Biochemist: The target is a bacterial low-complexity protein: MEFMLKSLQLTQNDIIKKVSQGIRSFQHMFFVKGRYCKLNLDGINFLGSNFREAFLDYCSFVKADLEMVHCNGVDARNVNFLKAKMDRARMWMASLIGCNFQEAMMRYVWAIEANFRGSSFSKADLSGSNLAGVDFSDADLTGTNLSNTDLTSARFTGARLCGTILNGAQLFGADFRGIAELSDIKIDGRTAYLKSRWDHDMEDYLAAQLSPNHA

The starting design is a 67-residue minibinder: MTLEELLEIIKTSDDPEVVEDAFQEYLQGKYTKEGIREVIKVIKENKNENLKEYKIIIKVAEMLLKS

The two are predicted to dock like this:
């Protein structure tokens, strides 16, 4: 009977019914390849749940618990993750275009090759995460904590990096050309920017950030 | 998860999610670029690369070889 619990798939109507009945916890549940559209799932507990390859367009997860969720290959756009708890989520090659991650907790996530084009991470905490190959094109990274991340080959065309924290980040091969705004970034002696690409006028800004006399 | 254990799972499991989870567990331990190359090889030899789960594993593995 244990394998039957692993195969239990909740449909969109199942979720709607359970939420209408006051159920607020869906820990370790299966939503694999399911289509869930325009659902209000704010504040719901999805700890450890499996969303592999699900479609989540226009859903809301404001303040939801999405810690340790399996989201590899999800296809979602315009999802609201404001203040969601997403620490240690697995998001390999997830497509999360135009999403709101403002103030989300996303520490130690595995989001290799994820597509975050046009998403907001204002004041989000992505520290310690593996973000190699991530597409941050047109993203708002204002006040975002990217400390100690792997950003190898990440793309930032059109992004806003105002007050963004990159202390200890690995930026090998990262592409910062065409940034919409760059100001007040934090880098330190541990930030590895070998082979990263920057617009020419921004190289002097970077050198000033590493100067011993910089305040 | 050792490389040898992972490769055996790739060769014997019919469930792509089991393979994906095993690969994640391998990455959380001590892995090498040589091991990552062997994973790619064994998947290509034993699996249908058109399945999305294997495409994801291979793409992630290829990115890790750049890191």
């Amino acid at each position: 009977m244990e394998f039957m619990l692993k195969s239990l798939q909740l449909t969109q109507n199942d979720i709607i019914k359970k939420v209408s009945q006051g159920i607020r916890s869906f820990q370790h549940m299966f939503f694999v390849k399911g289509r869930y559209c325009k659902l209000n799932l704010d504040g719901i507990n999805f700890l450890g749940s499996n969303f592999r390859e699900a479609f989540l367009d226009y859903c809301s997860f404001v303040k939801a618990d999405l810690e340790m969720v399996h989201c590899n290959g999800v296809d979602a756009r315009n999802v609201n993750f404001l203040k969601a708890k997403m620490d240690r989520a697995r998001m390999w090659m997830a497509s999360l275009i135009g999403c709101n991650f403002q103030e989300a907790m996303m520490r130690y996530v595995w989001a290799i090759e994820a597509n975050f084009r046009g998403s907001s991470f204002s004041k989000a905490d992505l520290s310690g995460s593996n973000l190699a190959g991530v597409d941050f094109s047109d993203a708002d990274l204002t006040g975002t904590n990217l400390s100690n991340t792997d950003l190898t080959s990440a793309r930032f065309t059109g992004a806003r990096l105002c007050g963004t924290i990159l202390n200890g980040a690995q930026l090998f091969g990262a592409d910062f050309r065409g940034i919409a705004e760059l100001s007040d970034i934090k880098i330190d002696g541990r930030t590895a920017y070998l082979k990263s690409r920057w617009d020419h006028d921004m190289e002097d800004y970077l050198a000033a950030q590493l100067s011993p006399n910089h305040a | 998860m050792t490389l040898e254990e992972l490769l055996e799972i790739i060769k014997t499991s019919d469930d792509p999610e089991v393979v994906e989870d095993a690969f994640q567990e391998y990455l959380q331990g001590k892995y090498t670029k040589e091991g990552i190359r062997e994973v790619i090889k064994v998947i290509k030899e034993n699996k249908n690369e058109n399945l999305k789960e294997y495409k994801i594993i291979i793409k992630v593995a290829e990115m890790l070889l750049k890191s």

How does it sit?

Structural biologist: All structures and binding outcomes here are computed, not measured. On binder helix 2, Glu17, Glu20 and Asp21 form salt bridges with target Arg52, and Asp21 also pairs with target Arg90. Binder Phe23, Gln24 and Leu27 gather around target Trp92, while helix 4 lies across target Trp92, Met93, Ile112 and Glu113.

Biochemist: Taking that as the baseline, where does the Q24L mutant stand?

Structural biologist: Level with it in predicted binding. Leucine keeps glutamine's contacts with target Arg90 and Trp92 and adds Trp110, without evident benefit.

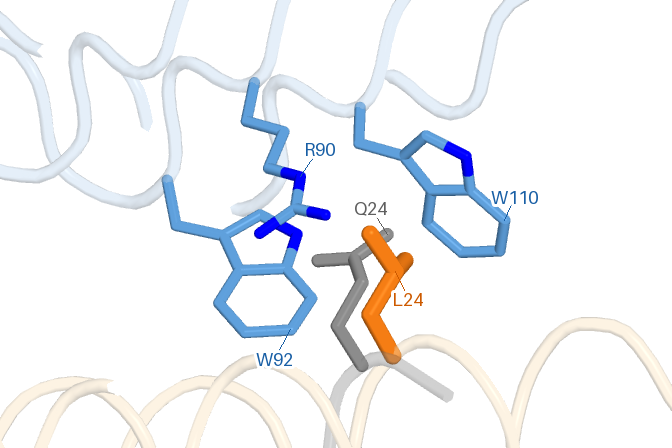
Q24L beside target Arg90, Trp92 and Trp110, with the old side chain gray, the new one orange and target residues blue. Throughout, dashed lines are the polar contacts of just the one model drawn; some don't hold up in repeat predictions, and the text doesn't count them.

Biochemist: Does Q28E impair binding?

Structural biologist: No, it improves predicted binding. Gln28 on helix 2 only grazes target Arg90 and Trp110, whereas glutamate rests against Trp110. Its charge probably suits Arg90, with which it forms a salt bridge in subsequent models. This becomes the baseline.

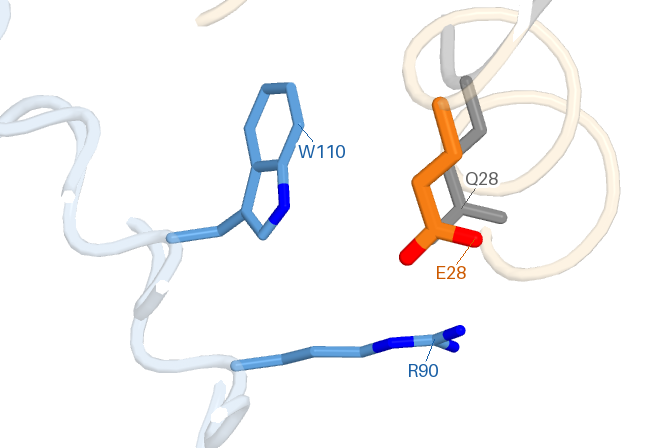
Q28E with target Arg90 and Trp110.

Biochemist: Can M63T out-bind that baseline?

Structural biologist: Yes, it is predicted to. On helix 4, threonine gives up methionine's reach to target Gly133 and Ser153 but stays against Ile112, Glu113 and Ala132. It also hydrogen-bonds to Glu113, suggesting that a small polar residue suits this spot. We carry it forward.

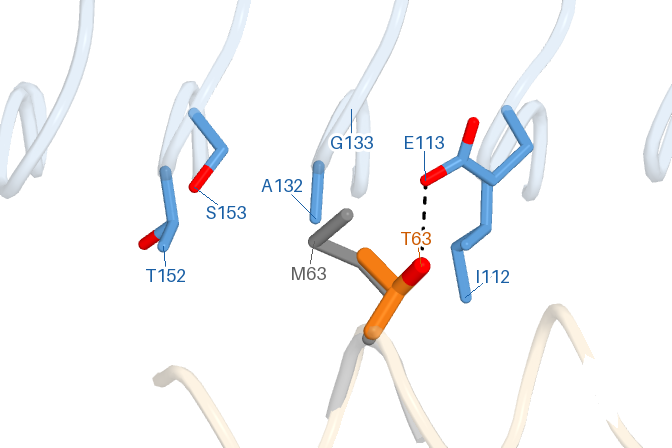
M63T with target Ile112, Glu113, Ala132, Gly133 and Ser153.

Biochemist: If the binder carried K52A, would binding get stronger?

Structural biologist: No, it is expected to weaken. Binder Lys52 lies against target Glu53 and hydrogen-bonds to the backbone of target Gly73. Alanine loses that bond and most of the contact, which probably explains the drop.

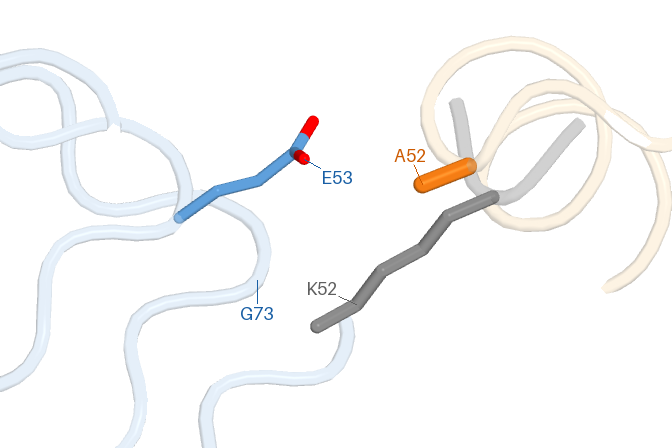
K52A with target Glu53 and Gly73.

Biochemist: Does E17L favour binding or disfavour it?

Structural biologist: Neither, the prediction suggests. Leucine still leans on target Arg52 but cannot form glutamate's salt bridge. Perhaps binder Glu20 and Asp21 already supply enough negative charge. The baseline keeps Glu17.

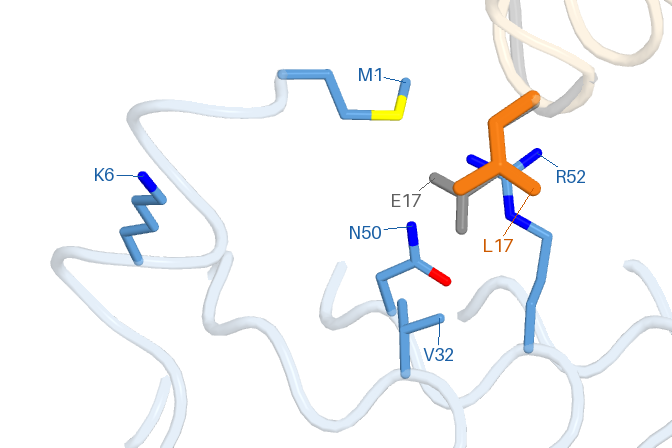
E17L with target Val32, Asn50 and Arg52.

Biochemist: Where does K55E stand against the baseline?

Structural biologist: Behind it, as modelled. Either side chain on helix 4 merely brushes target Met93, so local contacts don't explain this. The effect may be indirect: binder Glu17 and Asp21 lose their salt bridges to target Arg52, as does binder Glu53 to target Lys33.

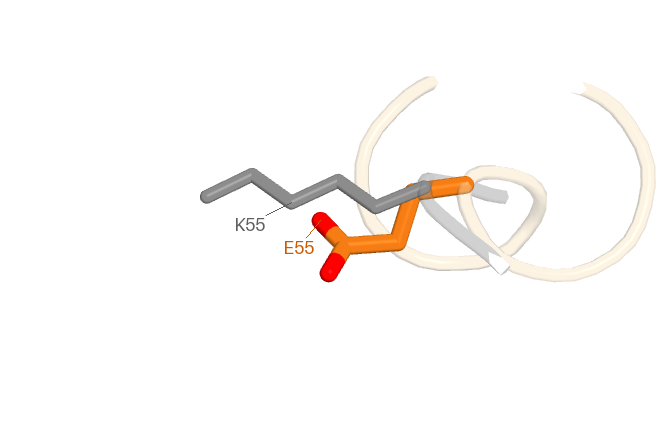
The K55E substitution on the binder.

Biochemist: Does S13T+Q24F+I56K impair binding?

Structural biologist: Yes, predicted binding is severely impaired. Loop position 13 has no lasting contact either way. Phe24 loses glutamine's contacts with target Arg90, Trp92 and Trp110, including a hydrogen bond to Trp92 present in this baseline. Lys56 pairs with target Glu53 but leaves Trp92, and binder Glu20 loses its bonds to target Arg52 and Asn72. The centre of the interface seems disturbed, though no single substitution can be blamed.

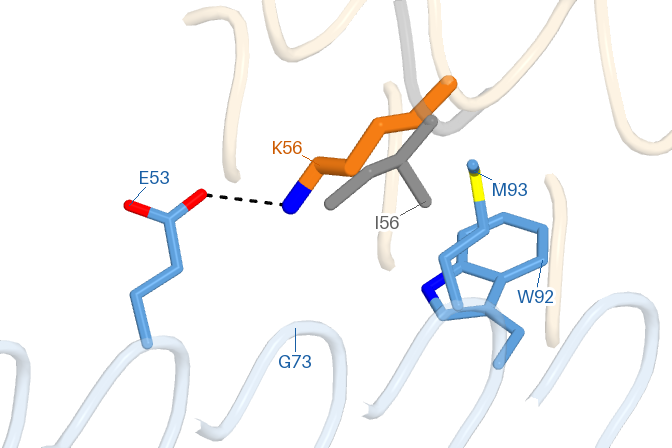
I56K with target Glu53, Gly73, Trp92 and Met93.

Biochemist: Can D14E out-bind the baseline?

Structural biologist: No, the prediction is a tie. Neither acid makes lasting contact with the target from this binder loop, so the extra length apparently offers nothing.

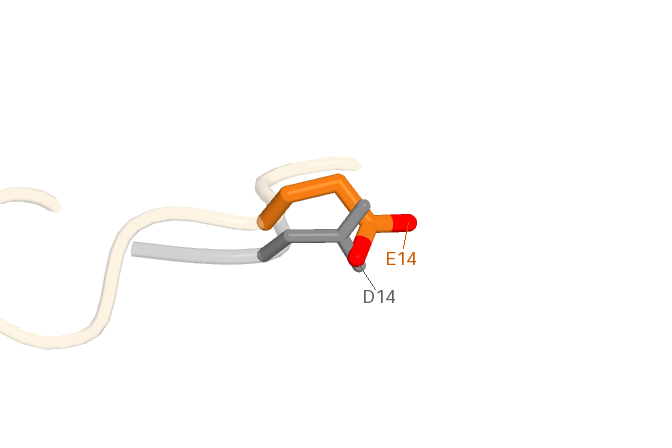
The D14E substitution on the binder.

Biochemist: With L27M+E28R+K52R, would binding get stronger?

Structural biologist: No, it is predicted to weaken. Met27 keeps leucine's contacts with target Trp92 and Trp110, and binder Arg52 adds a salt bridge to target Glu53. But Arg28 loses glutamate's bridge to target Arg90 and its contact with Trp110. Binder Asp21 also unpairs from target Arg52, and binder Leu64 leaves target Ile112. Charge reversal near Arg90 is a plausible cause, but it is not isolated here.

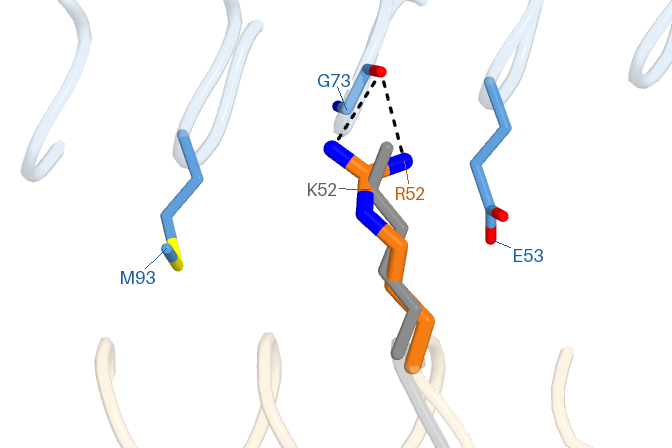
K52R with target Glu53, Gly73 and Met93.

Biochemist: Does L64Y favour binding or disfavour it?

Structural biologist: It strongly disfavours it, by prediction. Tyrosine retains leucine's contact with target Ile112 and adds a hydrogen bond to target Asn130, yet binder Leu27 comes away from target Trp110. The bulky ring on helix 4 may shift how helix 2 sits, costing more than the new bond returns.

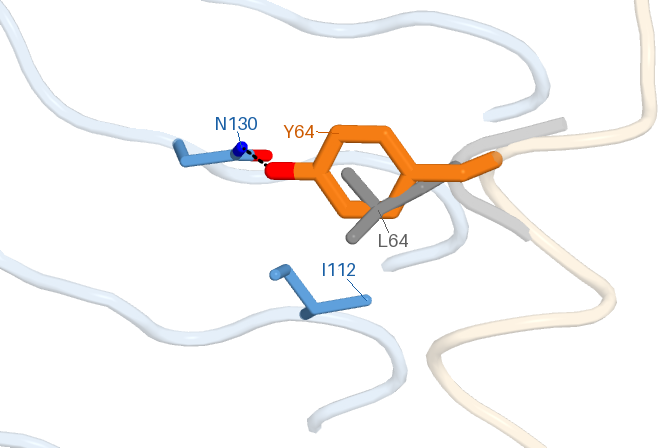
L64Y with target Ile112 and Asn130.

Biochemist: Where does K52A+I56R+E62K stand?

Structural biologist: Ahead of the baseline in predicted binding. Arg56 preserves isoleucine's contacts with target Trp92 and Met93, reaches Asn72 and forms a salt bridge with target Glu53, although it approaches the positive target Arg52. Binder Ala52 and position 62 make no lasting contact. Binder Glu53 loses its bridge to target Lys33, but also its like-charge encounter with target Glu53.

Since K52A alone hurts, Arg56 plausibly takes over this patch from binder Lys52, though its effect cannot be separated from the others. All three substitutions enter the baseline.

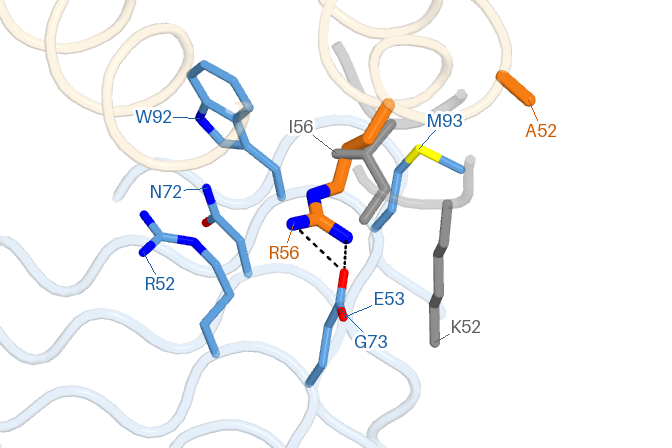
I56R and K52A with target Arg52, Glu53, Asn72, Gly73, Trp92 and Met93.

Biochemist: Does E17L+V60A+L64I impair binding?

Structural biologist: Yes, computed binding is impaired. Leu17 loses the salt bridge to target Arg52, a loss tolerated on the earlier baseline. Ala60 still meets target Trp92 and Ile112, and Ile64 still meets Ile112. A looser hydrophobic fit is possible, but the unchanged partners leave the cause uncertain.

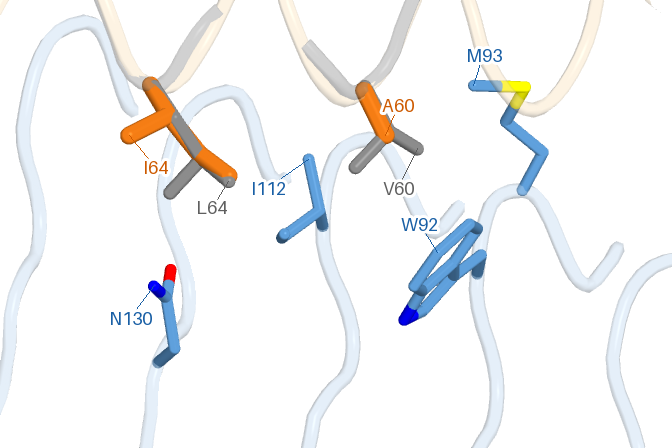
V60A and L64I with target Trp92, Met93, Ile112 and Asn130.

Biochemist: Can I57V out-bind the baseline?

Structural biologist: No, they tie in the predictions. Both side chains only skim target Trp92 from helix 4, so removing a methyl group seems to matter little.

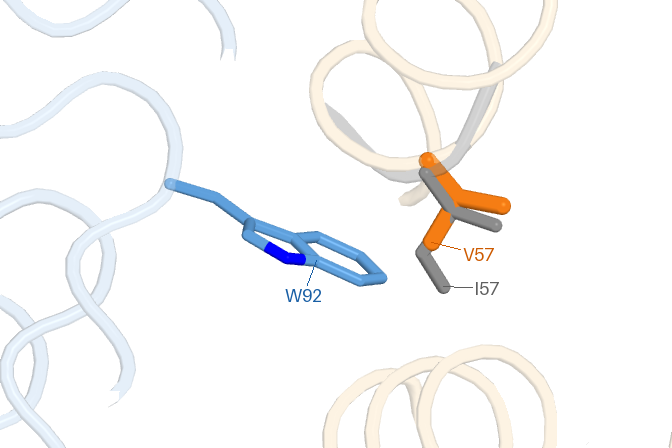
I57V with target Trp92.

Biochemist: If the binder carried V18Y, would binding get stronger?

Structural biologist: No, it is expected to stay about the same. Although position 18 belongs to helix 2, neither valine nor the larger tyrosine consistently engages the target.

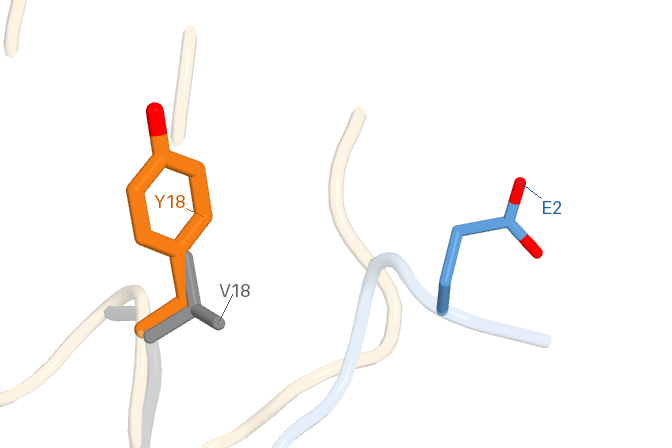
V18Y with target Glu2.

Biochemist: Does D21S+F23L+S67D favour binding or disfavour it?

Structural biologist: It disfavours it, as modelled. Ser21 loses aspartate's salt bridges to target Arg52 and Arg90. Leu23 still touches target Trp92, without an aromatic ring, and the binder's terminal residue trades a glancing contact with target Thr152 for one with Phe172. The lost bridges are a likely cause, though the other substitutions may contribute.

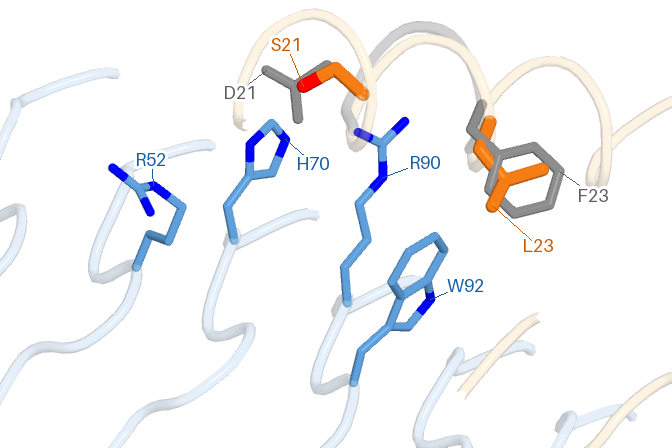
D21S and F23L with target Arg52, His70, Arg90 and Trp92.

Biochemist: Where does S67A stand?

Structural biologist: Level with the baseline in predicted binding. Alanine settles against target Thr152, which serine hardly reaches, but this peripheral contact brings no clear gain, so serine stays.

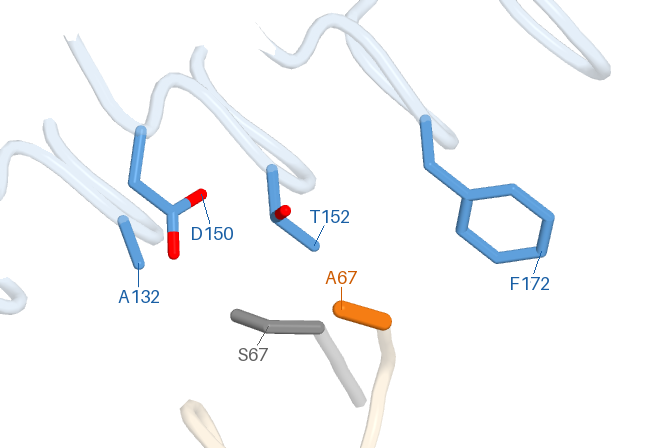
S67A with target Ala132, Asp150, Thr152 and Phe172.

Biochemist: Which design comes out best overall?

Structural biologist: The one carrying Q28E+K52A+I56R+E62K+M63T. Its predicted binding is far better than the starting design's, and its interface is modelled with confidence.

Its sequence is: MTLEELLEIIKTSDDPEVVEDAFQEYLEGKYTKEGIREVIKVIKENKNENLAEYKRIIKVAKTLLKS

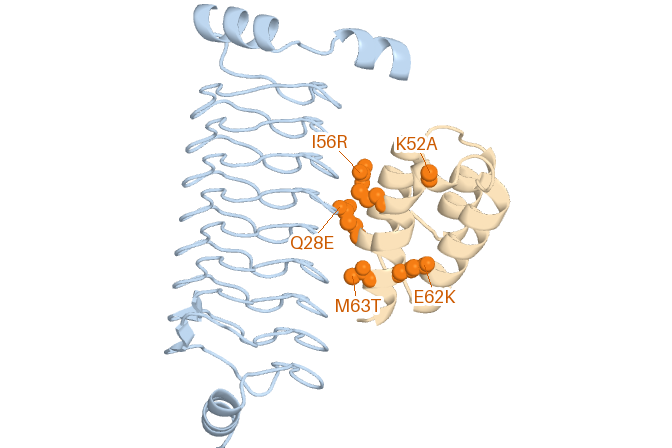
The final complex, with the target pale blue, the binder pale orange and side chains that differ from the start as orange spheres.

Biochemist: So what does this target want from a binder?

Structural biologist: The predictions favour a hydrophobic centre bordered by complementary charges. Binder Phe23, Gln24, Leu27, Val60 and Leu64 cover target Trp92, Trp110 and Ile112, with leucine also tolerated at 24. Acids at binder positions 20, 21 and 28 meet target Arg52 and Arg90, while the acid at 17 appears dispensable.

On helix 4, they favour a small hydrogen-bonding threonine at 63, joining Lys59 against target Glu113. They also favour a long basic side chain reaching target Glu53: Lys52 or, better, Arg56 in combination with Ala52 and Lys62.

They argue against tyrosine at binder position 64, glutamate at 55, removing Lys52 alone, and combinations that strip the acid from 21 or 28, shrink Val60, or pull positions 24 and 56 off target Trp92.